Point mutations in a minibinder against SigJ

The target is the RNA polymerase sigma factor SigJ from Nesterenkonia.

Target sequence: MTAELLDIDSERPRLLGLAYQMLGTVADAEDAVQEAVSRFYALPEQERATVHRPGAWLMRTTGRVALDVLKPAHRKRELYVGEWLPEPIPGRGEELDDASPESYAVLQTEVSYGLMVVLERLSPAERAVFVLRESFGLGFSEISEVVLRSPGACRQLASEARKKIQAGKATRGSEEDGHTDLVRAFAQACATGDIAELTRLLDPSVELRSDGGGIVSAARRPVITAENVAKMLVGLRQKFPEAGVELVTLAGGEQGALFRLGEEVGGLLACGVVEGAIEQVWIMRNPEKLRLWQ

Starting binder sequence: MTEKLKKLYKKFDKKYGEEDVDTDEEFLEVAKKFVKENSGMSDEEVEKVAEFFVNFFKENANAEEDELLKKFYKKVDSL

In silico complex, binder last:
């Protein structure tokens, strides 16, 4: 009885981490965890008493709830205005008054923003299997109960997911040599509008994606090549010449750049670094995905 | 042959879901070991059956469990 209640409260940060890695936003993650907890307490008391490991039950149920949300969301994102990017989460030391401390604690794991972006390329089942396997250590028999695939199919889905993750460059975040130095130089070049320096730091085939959510102006398609990306960033700086730029830490421990328009956060820039060059630039401008950065 | 493959598939799926391997090469080796231990087939037959199972999962892993089994039976019945 008492251990049952304490296990649920102590498990919440881990459940939020699972749901965030599956769904890509804090709001959806919180809803999924709340639904899983509601289902646990909705069980008849006799049935609930037979749950010997409430944390494991909640983990599987959160995964199932998140998967049920992800399936229609994956389809709905085809109707999204412009590029859909995961919500960037502040790392340790980024304490903001409007942020929920519990959300921060869960989302300060080592999952890089680049990995979150690549997770969006996976099918809902692949993503569920990968996250449950790689981040939470579940066996494929346990995962099969969440995703409703046979154990052998789950193993194969994990194999396919790993191939896609490995093919998705720039997923290492702060573990990539030179990431911090490159982001610092890039943020400075953005702040000064130095197109030559921006071009030097970018891989020739760099891709920039920007998520405005249909609420604020943002490129609707990826911007490709160092020249085009540098021009776009200089143009953005010219449009907002008074924006302040500061380095921040993301949940995976890597650096990003936050810019402010007056007191409001106008955007967050994250970089994917591969072998000494920036190959991916991600700009979050959707206000609904910047709430934790106030 | 058909019924033998169907019986092996159900055992393979369960046993295979208990294995903790990371690569396609390890996946195939687990399959070969399982087929050898559970069938009495020659090494050449073991390799062909193991490859058949692995390729089947590669092509159909997104199917839900009931659909996957139906697809397996249909594929085996067409041999």
């Amino acid at each position: 009885m008492t251990a049952e209640l304490l296990d649920i409260d102590s498990e919440r940060p881990r459940l939020l981490g699972l749901a965030y890695q599956m769904l890509g936003t804090v709001a959806d993650a919180e809803d999924a965890v709340q639904e899983a907890v509601s289902r646990f307490y909705a069980l008849p008391e006799q049935e609930r008493a037979t749950v010997h490991r409430p944390g494991a039950w909640l983990m599987r149920t959160t995964g199932r709830v998140a998967l049920d949300v992800l399936k229609p969301a994956h389809r709905k994102r085809e109707l999204y205005v412009g590029e859909w990017l995961p919500e960037p989460i502040p790392g340790r030391g980024e304490e903001l008054d409007d942020a929920s401390p519990e959300s921060y604690a869960v989302l300060q794991t080592e999952v890089s923003y680049g990995l979150m972006v690549v997770l969006e390329r996976l099918s809902p089942a692949e993503r569920a299997v990968f996250v449950l396997r790689e981040s939470f250590g579940l066996g494929f028999s346990e995962i099969s109960e969440v995703v409703l695939r046979s154990p052998g199919a789950c193993r194969q889905l994990a194999s396919e997911a790993r191939k896609k993750i490995q093919a998705g460059k720039a997923t290492r975040g702060s573990e990539e040599d030179g990431h911090t130095d490159l982001v610092r130089a890039f943020a400075q070049a953005c702040a000064t509008g130095d197109i030559a320096e921006l071009t030097r730091l970018l891989d020739p085939s760099v891709e920039l994606r920007s998520d405005g959510g249909g609420i604020v102006s943002a490129a609707r398609r990826p911007v490709i090549t160092a020249e085009n990306v540098a021009k776009m960033l200089v143009g953005l700086r010219q449009k907002f010449p008074e924006a302040g730029v500061e380095l921040v830490t993301l949940a995976g421990g890597e650096q990003g750049a936050l810019f402010r328009l007056g007191e409001e956060v106008g955007g967050l820039l994250a970089c994917g670094v591969v072998e000494g060059a920036i190959e991916q630039v991600w700009i979050m401008r959707n206000p609904e995905k910047l709430r934790l950065w106030q | 042959m058909t019924e033998k493959l169907k019986k092996l598939y159900k055992k393979f799926d369960k046993k295979y879901g208990e294995e903790d391997v990371d690569t396609d090469e390890e996946f195939l080796e687990v399959a070969k070991k399982f087929v050898k231990e559970n069938s009495g087939m020659s090494d050449e037959e073991v390799e062909k059956v193991a490859e058949f199972f692995v390729n089947f999962f590669k092509e159909n892993a997104n199917a839900e469990e009931d659909e996957l089994l139906k697809k397996f039976y249909k594929k085996v019945d067409s041999l």

All structures and binding effects described here are computed predictions that would have to be confirmed by experiment.

(1) A63L replaces a binder loop alanine that only grazes target R149. The mutant outperforms the starting design in silico by a large margin and becomes the best design so far. L63 is likewise at the edge of contact with R149, but elsewhere binder D20 gains a salt bridge to target R155, and binder F27 comes to rest against target S159. The larger side chain may shift how the binder sits, although its own contacts do not explain the gain.

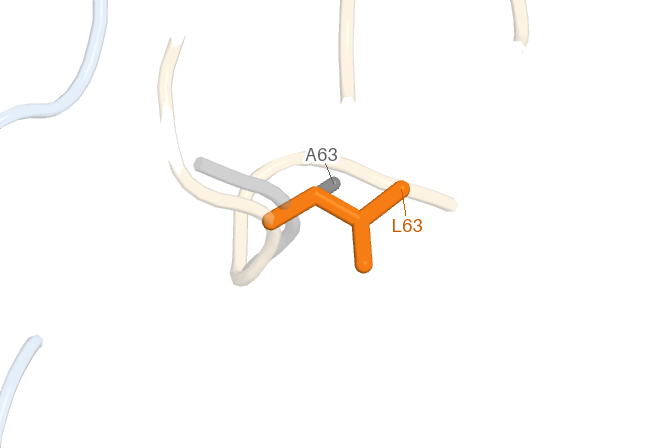
A63L is shown with the old side chain in gray and the new one in orange; target residues, blue in close-ups, are too distant to be drawn here. Each close-up shows one of several predicted models, with close polar atoms joined by dashes; the description keeps to bonds found in a majority of the models.

(2) D13M changes an aspartate in binder helix 1 that hydrogen-bonds to target S150 and to the backbone of target G152. It is predicted to be very harmful, and D13 stays. The mutant cannot be placed reliably on the target, so no contacts can be assigned to M13. A likely explanation is that methionine cannot replace the carboxylate as a hydrogen-bond acceptor at a site that helps position the binder.

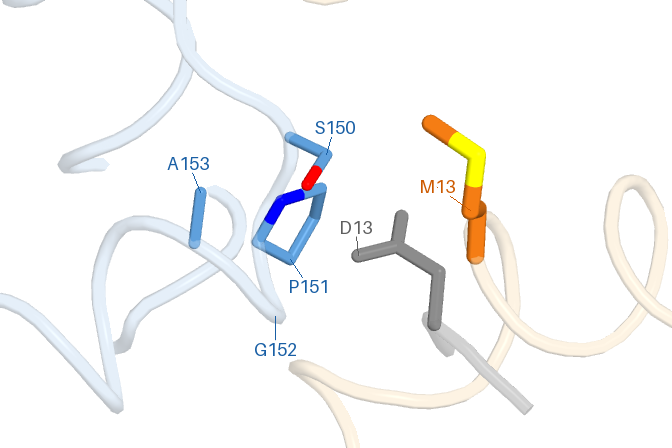
D13M is shown with target S150, P151, G152 and A153.

(3) D22Q + E64L alters two binder loops. D22 has a backbone hydrogen bond to target S159 and a salt bridge with target R162, while E64 makes only marginal contact with target K71, L148 and R149. This mutant ranks higher than the best design so far, and both mutations are carried forward. Q22 lies against R162 and hydrogen-bonds to it, and L64 packs against L148. Nonpolar contact between the leucines is a plausible source of the gain, but this comparison cannot separate the two mutations.

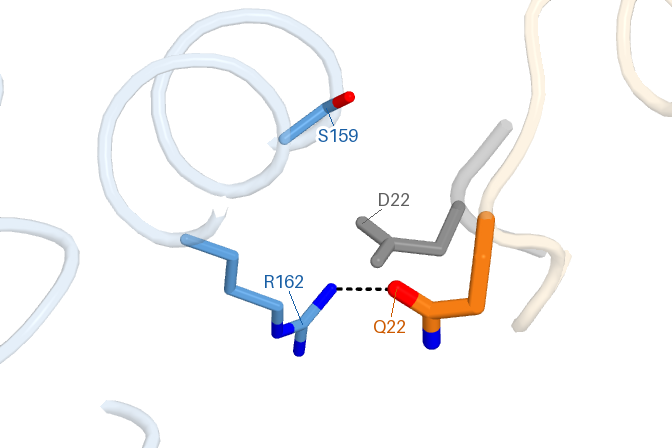
D22Q is shown with target S159 and R162.

(4) N62V replaces a binder loop asparagine whose backbone hydrogen-bonds to target R149. The mutation is expected to reduce affinity and is not kept. V62 makes the same backbone bond, so the contacts offer no direct explanation. A nonpolar, β-branched side chain may be less suited to the shape of this loop or to its polar surroundings.

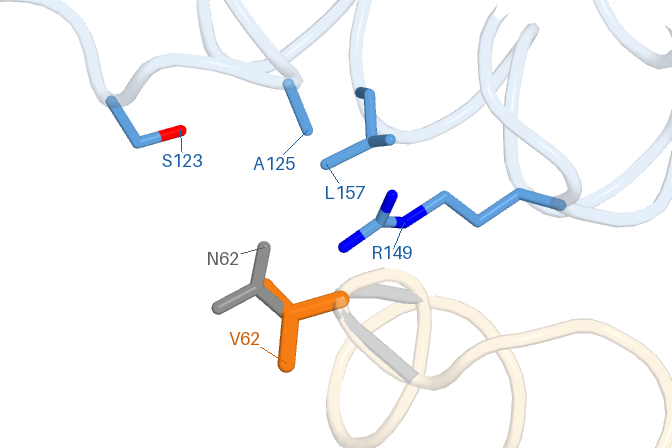
N62V appears alongside target S123, A125, R149 and L157.

(5) A61M lengthens a binder loop residue that sits against target A153, Q156 and L157. The mutant ranks far lower than the best design so far, which keeps its alanine. M61 still meets Q156 and L157 and reaches target E160, but it loses A153. The methyl group of alanine probably lets the loop lie close to the target helix, in a space too shallow for methionine.

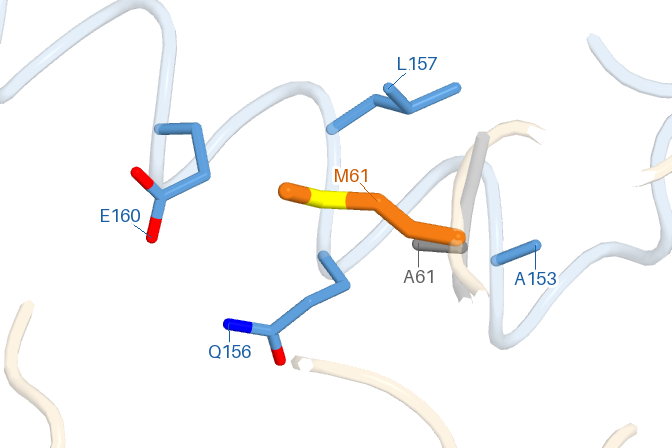
A61M is shown with target A153, Q156, L157 and E160.

(6) V21A + Q22D shortens a binder valine that brushes target R155, and restores aspartate in place of the glutamine that rests on and hydrogen-bonds to target R162. The ranking is essentially unchanged, so V21 and Q22 remain. A21 makes a backbone hydrogen bond to R155 and D22 regains the salt bridge with R162, while binder D20 loses its salt bridge to target R133. These changes may offset one another. The result hints that E64L mattered more than D22Q in mutant 3, though the accompanying V21A leaves this uncertain.

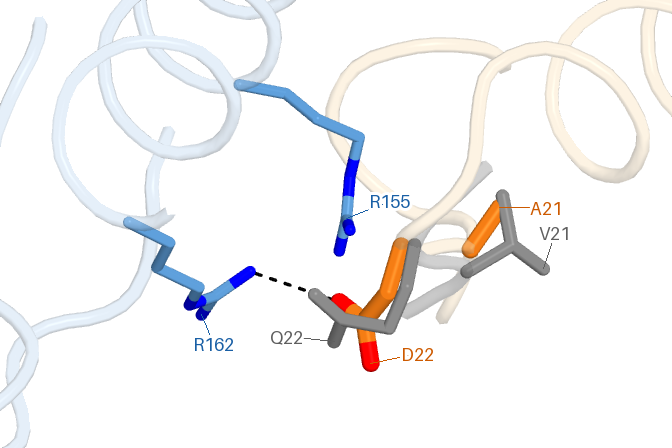
V21A + Q22D is shown with target R155 and R162.

(7) F27Y adds a hydroxyl to a ring in binder helix 2 that lies against target R155 and S159. The mutation is predicted to be harmless but brings no clear benefit, and F27 is retained. Y27 keeps the packing with R155 and adds a hydrogen bond to it, but no longer rests on S159. The aromatic contact common to both residues probably matters more than the new bond, which has to compete with water.

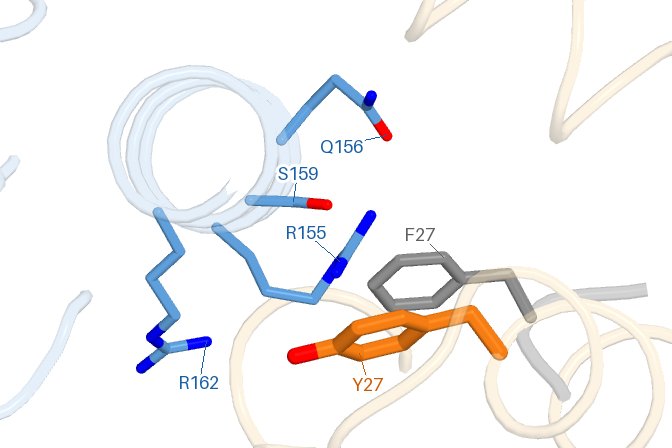
F27Y appears with target R155, Q156, S159 and R162.

(8) L64P puts proline in place of the binder leucine that contacts target L148. In silico, the mutant greatly underperforms the best design so far, and it is set aside. P64 only skims target L148 and R149. Loss of nonpolar packing is a likely cause. Proline also restricts the backbone, which could matter next to binder E65, whose main chain hydrogen-bonds to that of L148.

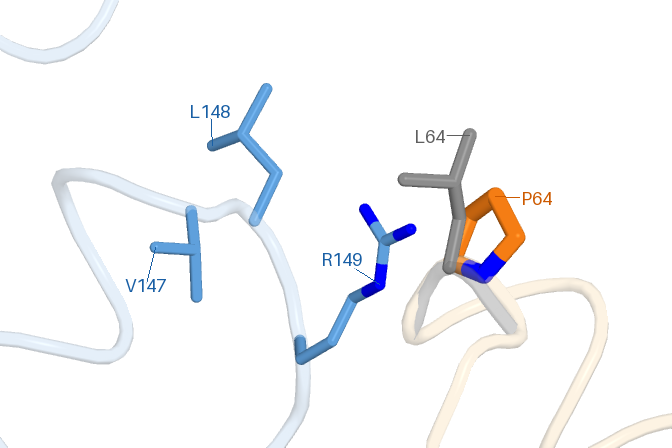
L64P is shown with target V147, L148 and R149.

(9) E19Q neutralizes a binder loop glutamate whose backbone hydrogen-bonds to target R155. The mutant ranks about level with the best design so far, and E19 stays. Q19 lacks that bond and has only faint contact with target F140 and R155. Neither the charge nor the backbone bond at this position appears to contribute much.

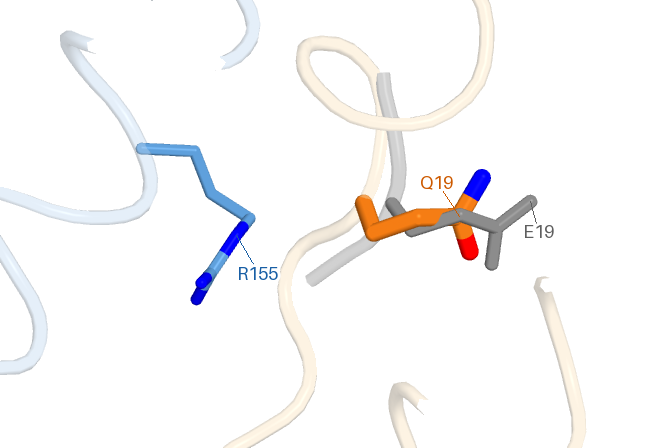
E19Q is shown beside target R155.

(10) D24A replaces an aspartate in binder helix 2 that forms a salt bridge with target K163. This mutant ranks lower and is not carried forward. A24 has no consistent contact with the target, and the salt bridge between binder D20 and target R133 also disappears. The drop probably reflects weaker charge pairing with this basic part of the target.

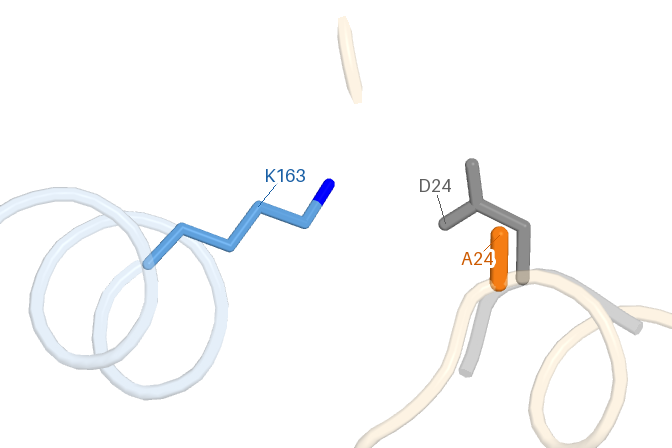
D24A is shown beside target K163.

(11) L64D exchanges the binder leucine lying against target L148 for a short, acidic residue. A large reduction in affinity is expected, so L64 is kept. D64 makes only glancing contact with target L148 and R149, and binder E65 no longer packs against R149. Although that arginine is close, no salt bridge forms. As with proline, the result suggests that this position is better served by nonpolar bulk.

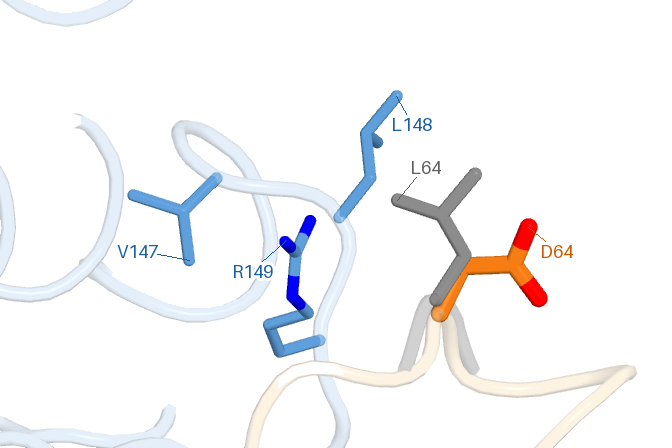
L64D appears with target V147, L148 and R149.

(12) D13E + V21S lengthens the binder aspartate that hydrogen-bonds to target S150 and G152, and puts serine in place of the valine at the fringe of target R155. Together the mutations are predicted to be very harmful, and neither is kept. E13 still bonds to S150 and the G152 backbone and now leans on S150, but the bond between its own main chain and that of G152 is gone. S21 only brushes target R155 and R162. The extra methylene may displace helix 1, which would fit the sensitivity seen with D13M, but a contribution from V21S cannot be excluded.

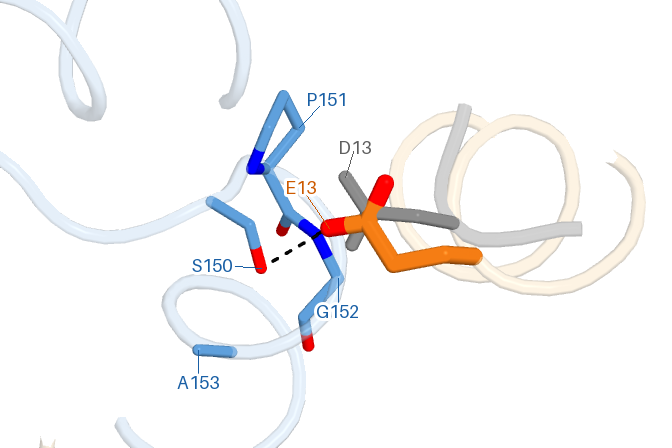
D13E is shown with target S150, P151, G152 and A153.

(13) N62E places an acidic side chain at the binder loop position whose backbone bonds to target R149. The mutation is expected to enhance affinity, and the mutant becomes the best design so far. E62 preserves the backbone bond, adds a hydrogen bond to target S123 and lies against target L157. Its longer reach seems to provide contacts that neither asparagine nor valine makes, and these apparently outweigh the nearby like charge of target E126.

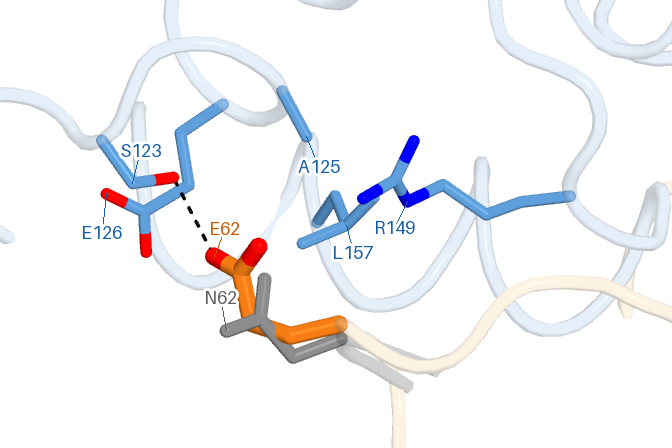
N62E is shown with target S123, A125, E126, R149 and L157.

(14) Y16L replaces a tyrosine in binder helix 1 that rests against target G152 and R155 and hydrogen-bonds to target Q156. The mutant outperforms the best design so far in silico and takes its place. L16 keeps only the G152 contact. Binder E19 also loses its backbone bond to R155, and binder F57 its contact with target A153. In exchange, the backbone of binder G17 hydrogen-bonds to target S141, and binder V21 packs against R155. The smaller side chain may let the end of helix 1 settle closer to the target, so that the benefit arises at neighbouring residues.

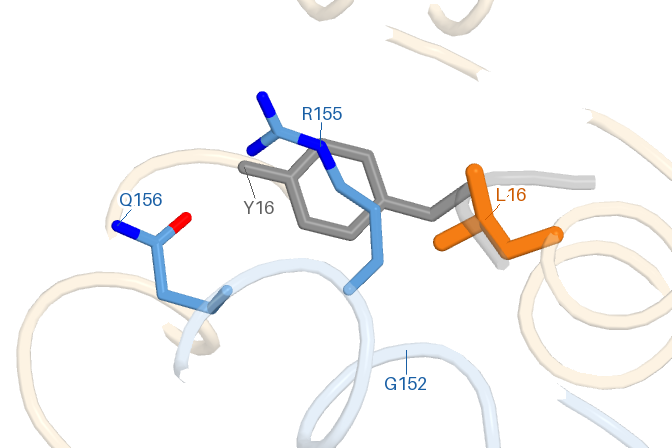
Y16L appears with target G152, R155 and Q156.

(15) L64I substitutes an isomer for the binder leucine, which now contacts both target L148 and R149. The change is predicted to be neutral, and L64 remains. I64 touches both residues only lightly. Proline and aspartate have similarly light contacts yet rank far lower, so contacts alone do not explain the difference. A sizeable aliphatic side chain on an unconstrained backbone may matter more than its exact fit.

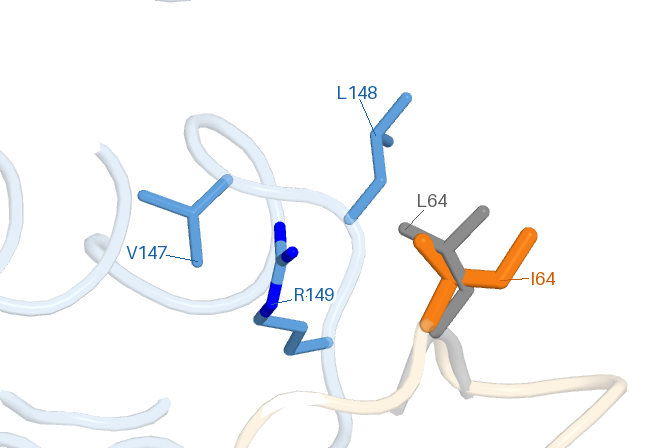
L64I is shown with target V147, L148 and R149.

The best design overall is mutant 14, which carries Y16L + D22Q + N62E + A63L + E64L. It ranks far higher than the starting design, and its interface is predicted with confidence.

Final binder sequence: MTEKLKKLYKKFDKKLGEEDVQTDEEFLEVAKKFVKENSGMSDEEVEKVAEFFVNFFKENAELLEDELLKKFYKKVDSL

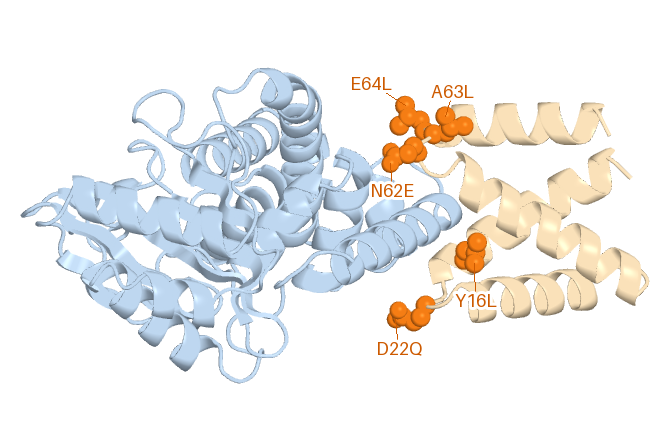
The final complex is shown with the target in pale blue, the binder in pale orange and the side chains that differ from the start as orange spheres.

Against SigJ, the predictions favor a binder that fits closely around the target loop L148 to S150 and the helix that follows. In binder helix 1, they favor aspartate at position 13 for hydrogen bonds to target S150 and G152, and leucine over tyrosine at 16, with the backbone of binder G17 meeting target S141. In the loop before binder helix 4, they favor a small residue at 61, a glutamate at 62 that reaches target S123 and L157, leucine at 63, and leucine or isoleucine at 64 beside target L148. Binder F57, K58 and E65 also contact the target, but their preferences are untested.

Along the target's basic residues, the modelled interface pairs binder D24 with target K163 and binder D20 with target R133, and sets an aromatic ring at binder position 27 against target R155. Binder positions 19, 21 and 22 tolerate E19Q and V21A + Q22D. The predictions argue against methionine at binder position 13 or 61, alanine at 24, valine at 62, proline or aspartate at 64, and the combination D13E + V21S.